The target was an ANTAR domain-containing protein from Comamonadaceae.

Target sequence: MTPSAPPPAQPSSAVSDADRLAIAARLHVSMRRITGRVTDTEWMAENEEYALEIMRVAREHARRFGHPELALYADELAYAMAHREVEAPQTLFERVALAIRQKNGPADRAD

Starting binder sequence: NKKRFLFILFDIFLDLIEAAKRKAKENGKDVKKTKKKLDKLKSKMHNALESYNIKEAYEIIRELIRFLKSLL

Co-folded model of the target and the binder:
Amino acid sequence: MTPSAPPPAQPSSAVSDADRLAIAARLHVSMRRITGRVTDTEWMAENEEYALEIMRVAREHARRFGHPELALYADELAYAMAHREVEAPQTLFERVALAIRQKNGPADRAD
Amino acid sequence: NKKRFLFILFDIFLDLIEAAKRKAKENGKDVKKTKKKLDKLKSKMHNALESYNIKEAYEIIRELIRFLKSLL
């Protein structure tokens, strides 16, 4: 028998794009219900900088007002962002070629 | 912190988006046309935020405000 529990309550070691979007949607609904704040679900699932800001807000609210589920969902999103599914290695050339083909390259950072 | 300021603008923008959806519904406007316009504005805002373009973000908010007024 394999009595050991499944992996931790988090999804498996890799999190699919669909699962990441579902986690972001749960956080979005909870944020809107509990805090009244509207968030952008799709962007939260894709943009790390925005996801980090929403996680920060969710964790702060959970701490100040006693809503631990917001912190739980923020932790789930953080895990999903860090463990994106690895289906097959992409070559560096393919990644660079995609970046070059975009009309606007990656966002310029203010310096 | 420019990033933090841009996210504050985005928060305001999202509240205005919800207000526009609500006003269109309340005033019997074409909800599908409204959603299409709002989705386009959101896409433009994502691009402005990703490029840290504060001027563009502000102009998109102004465009949304004008659109919201047109729904009254």

All structures and binding outcomes described here were predicted by computation, and none was measured.

The first mutant of the binder, Asp11→Glu + Tyr52→Arg + Ile60→Tyr, was predicted to be beneficial. Glu11, in the first helix, kept the packing and salt bridge that aspartate had made with target Arg37. In the loop after the second helix, Arg52 replaced a hydrogen bond to target Glu49 with a salt bridge. Position 60, in the third helix, had no steady target contact with either residue, while binder Lys42 gained packing and a salt bridge with target Asp40. Better charge pairing may have helped, although no single swap could be credited. This mutant became the parent, the design on which further swaps were made.

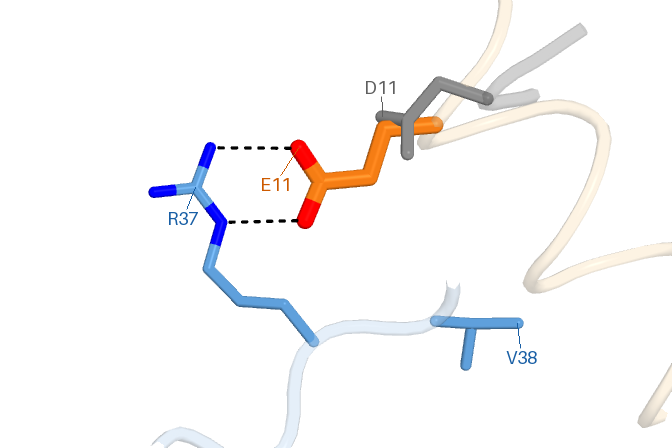
Asp11→Glu beside target Arg37 and Val38, with the old side chain in gray, the new one in orange and target residues in blue. Only one of the repeated predictions is pictured each time, with dashes for its possible hydrogen bonds; the description keeps to bonds found in a majority of the models.

In the Phe7→Trp + His46→Ile mutant, predicted recognition of the target was far poorer than in the parent. Phe7, in the first helix, had nestled among target Trp43, Glu49, Tyr50 and Glu53, while His46, in the second, had hydrogen-bonded to target Asp40 and leaned on Trp43. The mutant bound in a different modelled pose, with Trp7 against target Trp43, Glu46 and Asn47, and Ile46 against Tyr50 and Glu53. The larger ring may not have fitted the original site, and isoleucine could not supply the hydrogen bond.

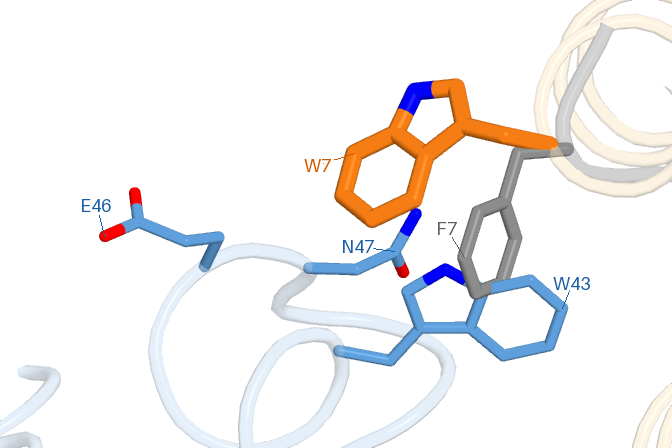
Phe7→Trp with target Trp43, Glu46 and Asn47, the old binder laid onto the new pose.

With His46→Gln + Glu50→Pro, binding was expected to decrease sharply. Gln46 still touched target Trp43 but made no hydrogen bond to Asp40. Binder Glu50, also in the second helix, had rested on Trp43 and hydrogen-bonded to both it and target Asn47, whereas proline made no steady contact and may have distorted the helix. Binder Phe7 also lost its packing on Trp43, and Lys42 its packing on Asp40.

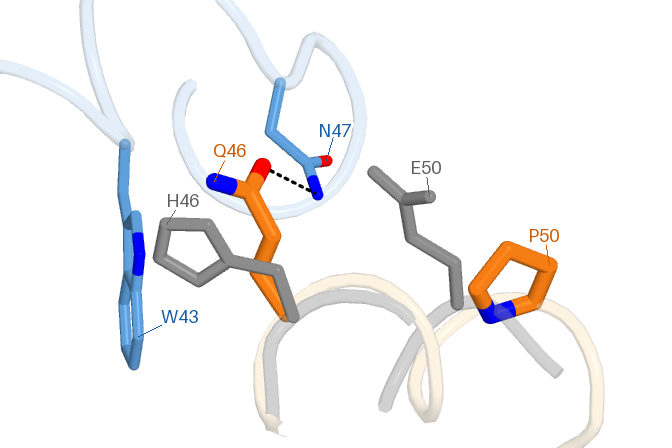
His46→Gln + Glu50→Pro with target Trp43 and Asn47, the old binder laid onto the new pose.

Judged against the parent, the His46→Gln mutant had a much looser predicted hold on the target. Contact with target Trp43 survived, but the hydrogen bond to Asp40 disappeared and the pose shifted. Glutamine can donate hydrogen bonds, so polarity alone was evidently insufficient. The rigid histidine ring probably placed its donor at Asp40 while presenting a flat face to the tryptophan.

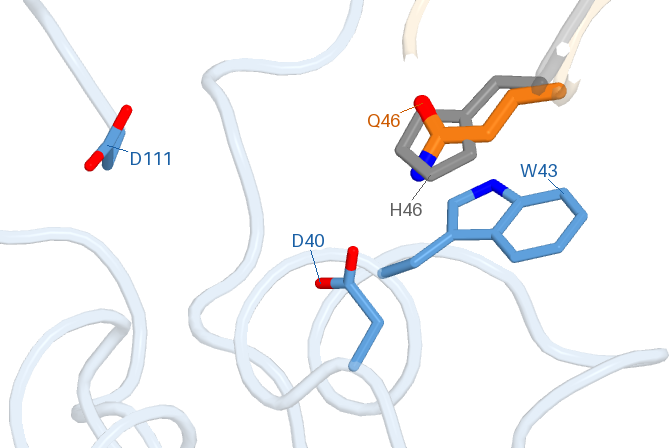
His46→Gln with target Asp40, Trp43 and Asp111.

The computed verdict on Asp15→Asn was favorable. This first-helix position only grazed target Val38 before and after the swap, so the contacts did not explain the gain. Removing a negative charge near binder Glu11 and Glu18 was one possible cause. Asn15 was carried forward in the new parent.

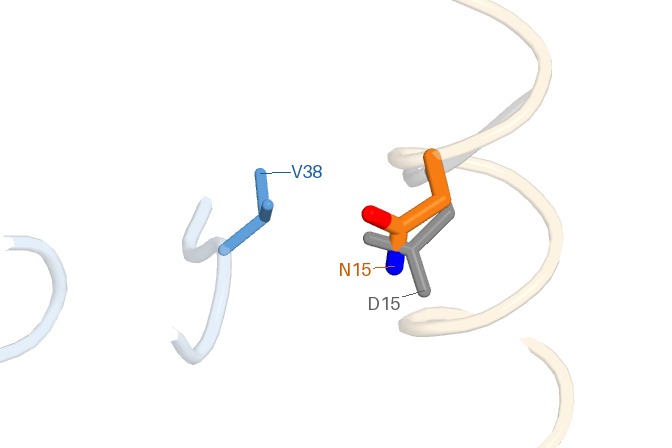
Asp15→Asn beside target Val38.

In the His46→Gln + Ile65→Glu mutant, modelled recognition was poorer than in the parent. Gln46 again kept the contact with target Trp43 and gave up the hydrogen bond to Asp40. Position 65, in the third helix, had no steady target contact in either form. The decline was consistent with the cost of glutamine alone, though the contacts did not show why it was milder here.

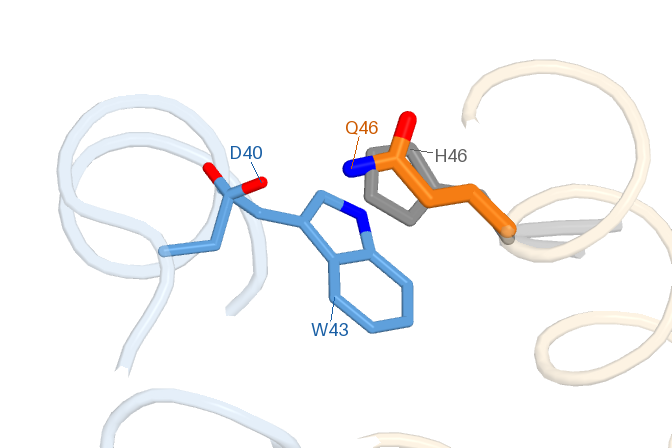
His46→Gln with target Asp40 and Trp43.

Once Phe10→Tyr + Leu49→Ala + Glu50→Pro was introduced, binding was expected to fall far below that of the parent. Tyr10, in the first helix, preserved the packing of phenylalanine against target Asp40, Trp43 and Tyr50, and added a hydrogen bond to Asp40. Ala49, in the second helix, still reached Trp43, though with a much smaller side chain. Pro50 lost the contacts with target Trp43 and Asn47, and binder Lys42 lost both its packing and its salt bridge with Asp40. The new hydrogen bond apparently did not offset these losses, but the effect of tyrosine itself remained unresolved.

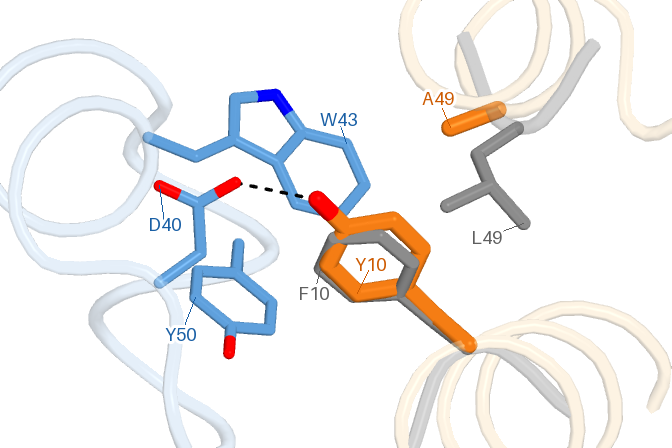
Phe10→Tyr and Leu49→Ala with target Asp40, Trp43 and Tyr50, the old binder laid onto the new pose.

The predicted hold of the Lys3→Glu + Phe7→Met + Phe10→Leu mutant was much looser than the parent's. Lys3, early in the first helix, had brushed target Glu49, whereas the like-charged Glu3 made no steady contact. Met7 retained only target Tyr50 among the partners of Phe7, and Leu10 kept Trp43 and Tyr50 but lost Asp40. Binder Glu11 and Lys42 also lost packing, and Glu50 its hydrogen bond to target Asn47. These losses suggested that hydrophobicity alone could not replace two broad rings on this aromatic patch.

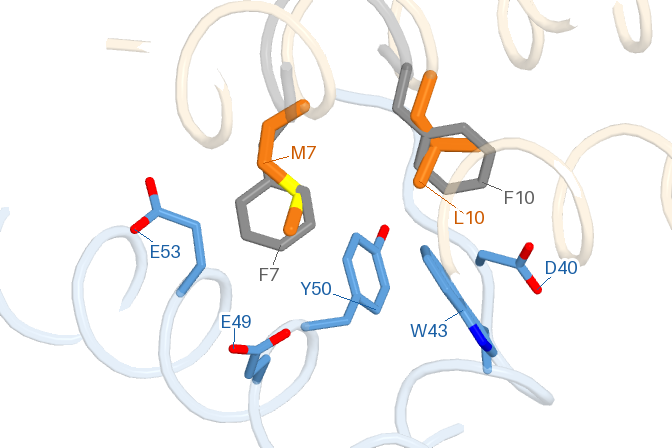
Phe7→Met and Phe10→Leu with target Asp40, Trp43, Glu49, Tyr50 and Glu53.

Glu50→Phe was predicted to be strongly detrimental. Glutamate had lain against target Trp43 and hydrogen-bonded to Asn47, but phenylalanine formed no steady contact, despite the chance of pairing two aromatic rings. The site seemed to suit a flexible side chain with a polar tip better than a bulky, nonpolar one.

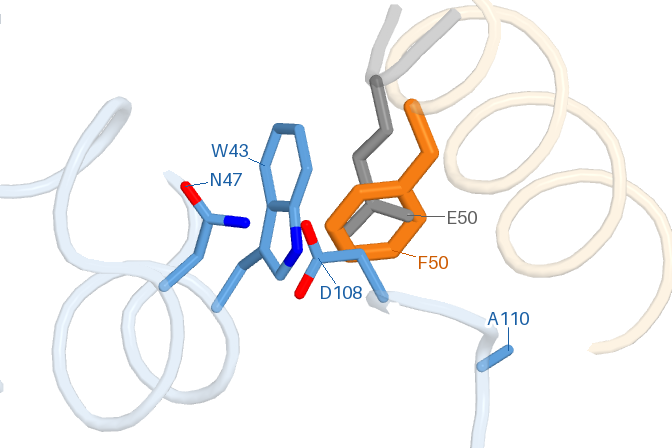
Glu50→Phe with target Trp43, Asn47, Asp108 and Ala110.

In the Asn15→Ala + Glu18→Met + Arg52→Lys mutant, predicted recognition was poorer than in the parent. Ala15 lost the faint contact with target Val38. One helical turn along, Met18 settled against Val38, where glutamate had only skimmed that residue and target Arg32. Lys52 preserved the salt bridge to target Glu49. These modest changes did not reveal which swap was responsible.

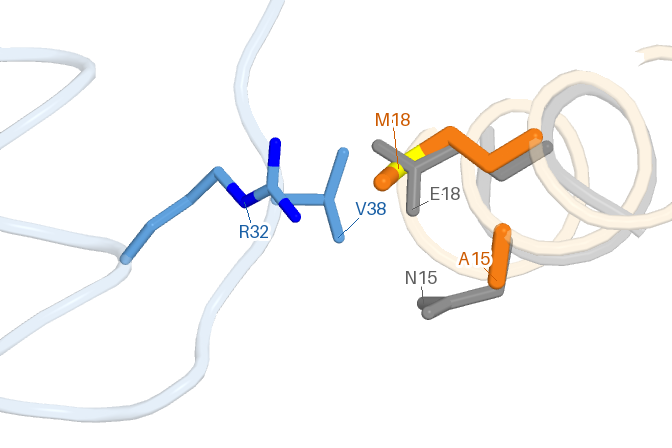
Glu18→Met and Asn15→Ala with target Arg32 and Val38.

With Lys23→Ile, binding was expected to stay roughly level with the parent. Neither side chain made steady contact with the target from this part of the first helix, which probably explained why exchanging a charge for a hydrophobic group mattered so little. The parent kept Lys23.

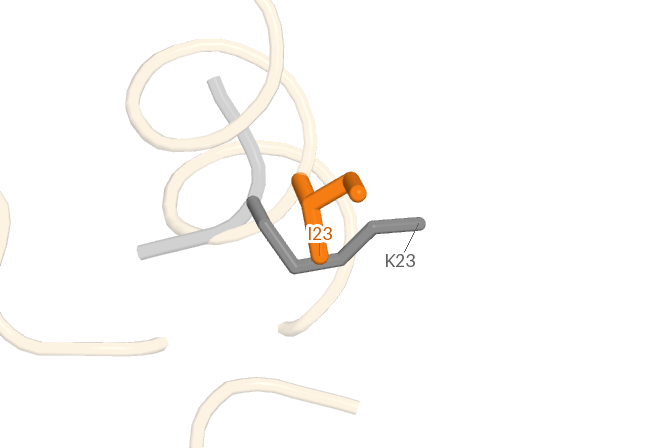
Lys23→Ile, with no target residue close enough to be drawn.

Judged against the parent, the Glu11→Asp mutant had a looser predicted hold. This return to the starting residue preserved the salt bridge with target Arg37 but lost the packing against it. In this parent, the extra methylene of glutamate probably let the side chain lie along the arginine while pairing with its charge.

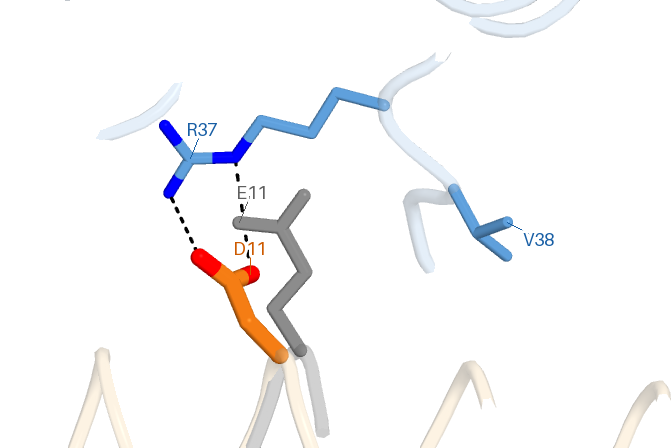
Glu11→Asp beside target Arg37 and Val38.

The computed verdict on Phe7→Lys was severely unfavorable. Phenylalanine had contacted target Trp43, Glu49, Tyr50 and Glu53, whereas the mutant could not be placed on the target with confidence, so its contacts were uncertain. Although the two glutamates might have welcomed a positive charge, the result suggested that the site depended more on a well-fitted ring.

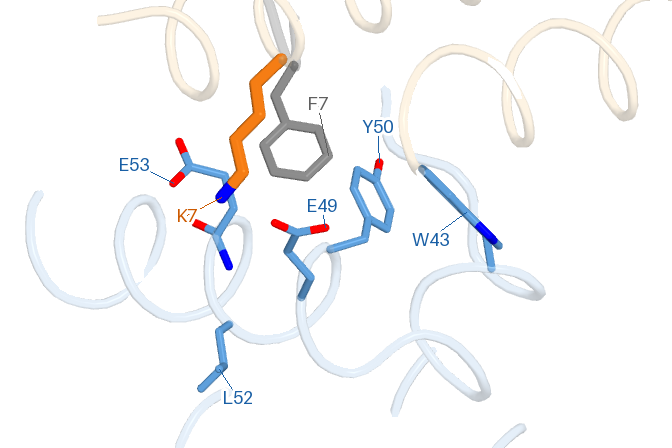
Phe7→Lys with target Trp43, Glu49, Tyr50, Leu52 and Glu53, the mutant laid onto the earlier design's pose.

In the Lys3→Leu + Leu49→Ile mutant, predicted recognition improved over the parent. Leu3 packed against target Glu49, which lysine had scarcely reached, presumably using the nonpolar stem of the glutamate. Ile49 maintained the contact that leucine had made with target Trp43. Closer nonpolar packing was a plausible cause, though the two swaps were not separated. Both were kept in the new parent.

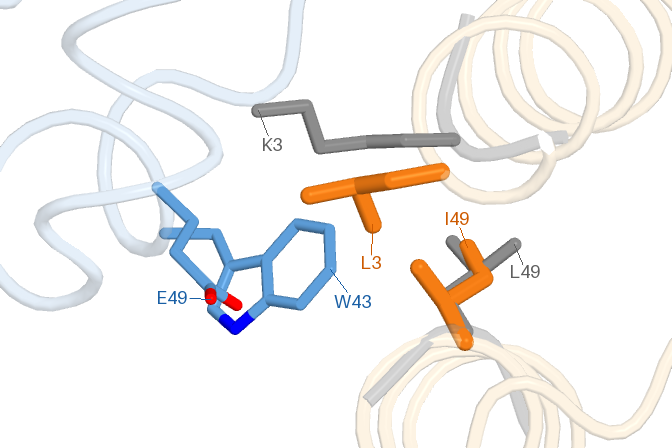
Leu49→Ile and Lys3→Leu with target Trp43 and Glu49.

With Arg4→Gln + Glu11→Ala + Ile49→Val, binding was expected to decrease. Arg4, in the first helix, had formed a salt bridge with target Glu53 and lain against target Arg56 despite their like charges. Gln4 lost the bridge and only brushed Arg56. Ala11 lost the bridge to target Arg37 and hardly reached it, while Val49 stayed against Trp43. The missing charge pairs probably outweighed any relief of repulsion.

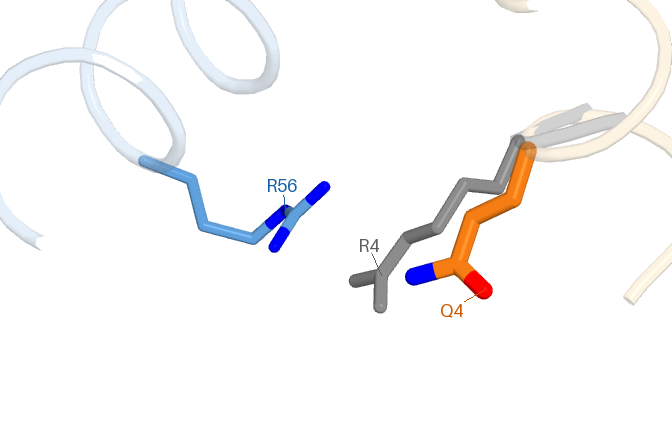
Arg4→Gln beside target Arg56, the old binder laid onto the new pose.

The predicted hold of the Glu18→Leu + Glu50→Gln mutant was neither clearly firmer nor looser than the parent's. Leu18 kept the packing on target Val38 but lost the salt bridge that Glu18 made with Arg32 in this parent. Gln50 stayed against target Trp43 without the hydrogen bond to Asn47. Unless the swaps offset each other, neither polar interaction was essential, and the costs of proline and phenylalanine at position 50 may have owed more to losing Trp43. The parent was retained.

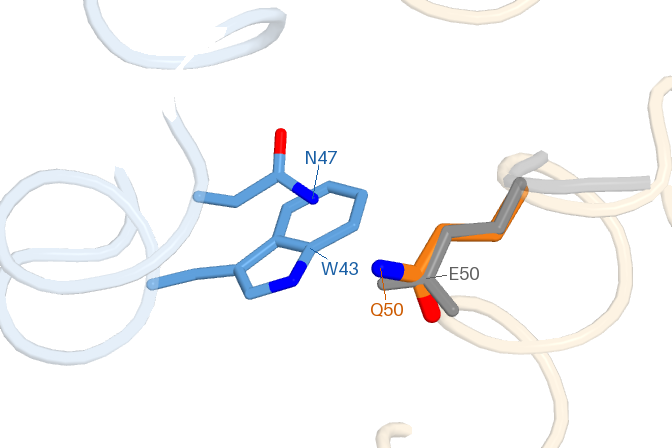
Glu50→Gln with target Trp43 and Asn47.

The best design overall combined Lys3→Leu + Asp11→Glu + Asp15→Asn + Leu49→Ile + Tyr52→Arg + Ile60→Tyr. It was predicted to bind far better than the starting design, with a confidently modelled interface.

Final binder sequence: NKLRFLFILFEIFLNLIEAAKRKAKENGKDVKKTKKKLDKLKSKMHNAIESRNIKEAYEYIRELIRFLKSLL

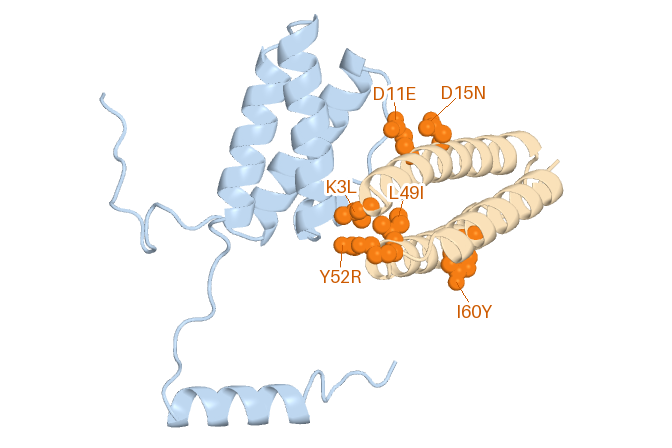
The final complex, with the target in pale blue, the binder in pale orange and side chains that differ from the start as orange spheres.

Taken together, the predictions favored a binder that closely covered target Trp43 and Tyr50. Phenylalanines at binder positions 7 and 10 carried this core, with His46 lying on Trp43 and hydrogen-bonding to target Asp40. A branched hydrophobic residue at 49 and glutamate, or possibly glutamine, at 50 completed the contact with Trp43, while binder Leu14 covered target Val38, Thr39 and Asp40.

Around this core, the favored design matched the target's charges: binder Glu11 with Arg37, Arg4 with Glu53, Lys42 with Asp40 and Arg52 with Glu49. Glutamate was preferred to aspartate at 11 and asparagine to aspartate at 15, and leucine at 3 was favored in combination with isoleucine at 49. The charge at 18 appeared dispensable, and position 23 was indifferent to the one swap tried. The predictions argued most directly against lysine at 7, glutamine at 46 and phenylalanine at 50. Every other mutant that replaced Phe7 or His46, or put proline at 50, also fared worse, although always alongside other swaps.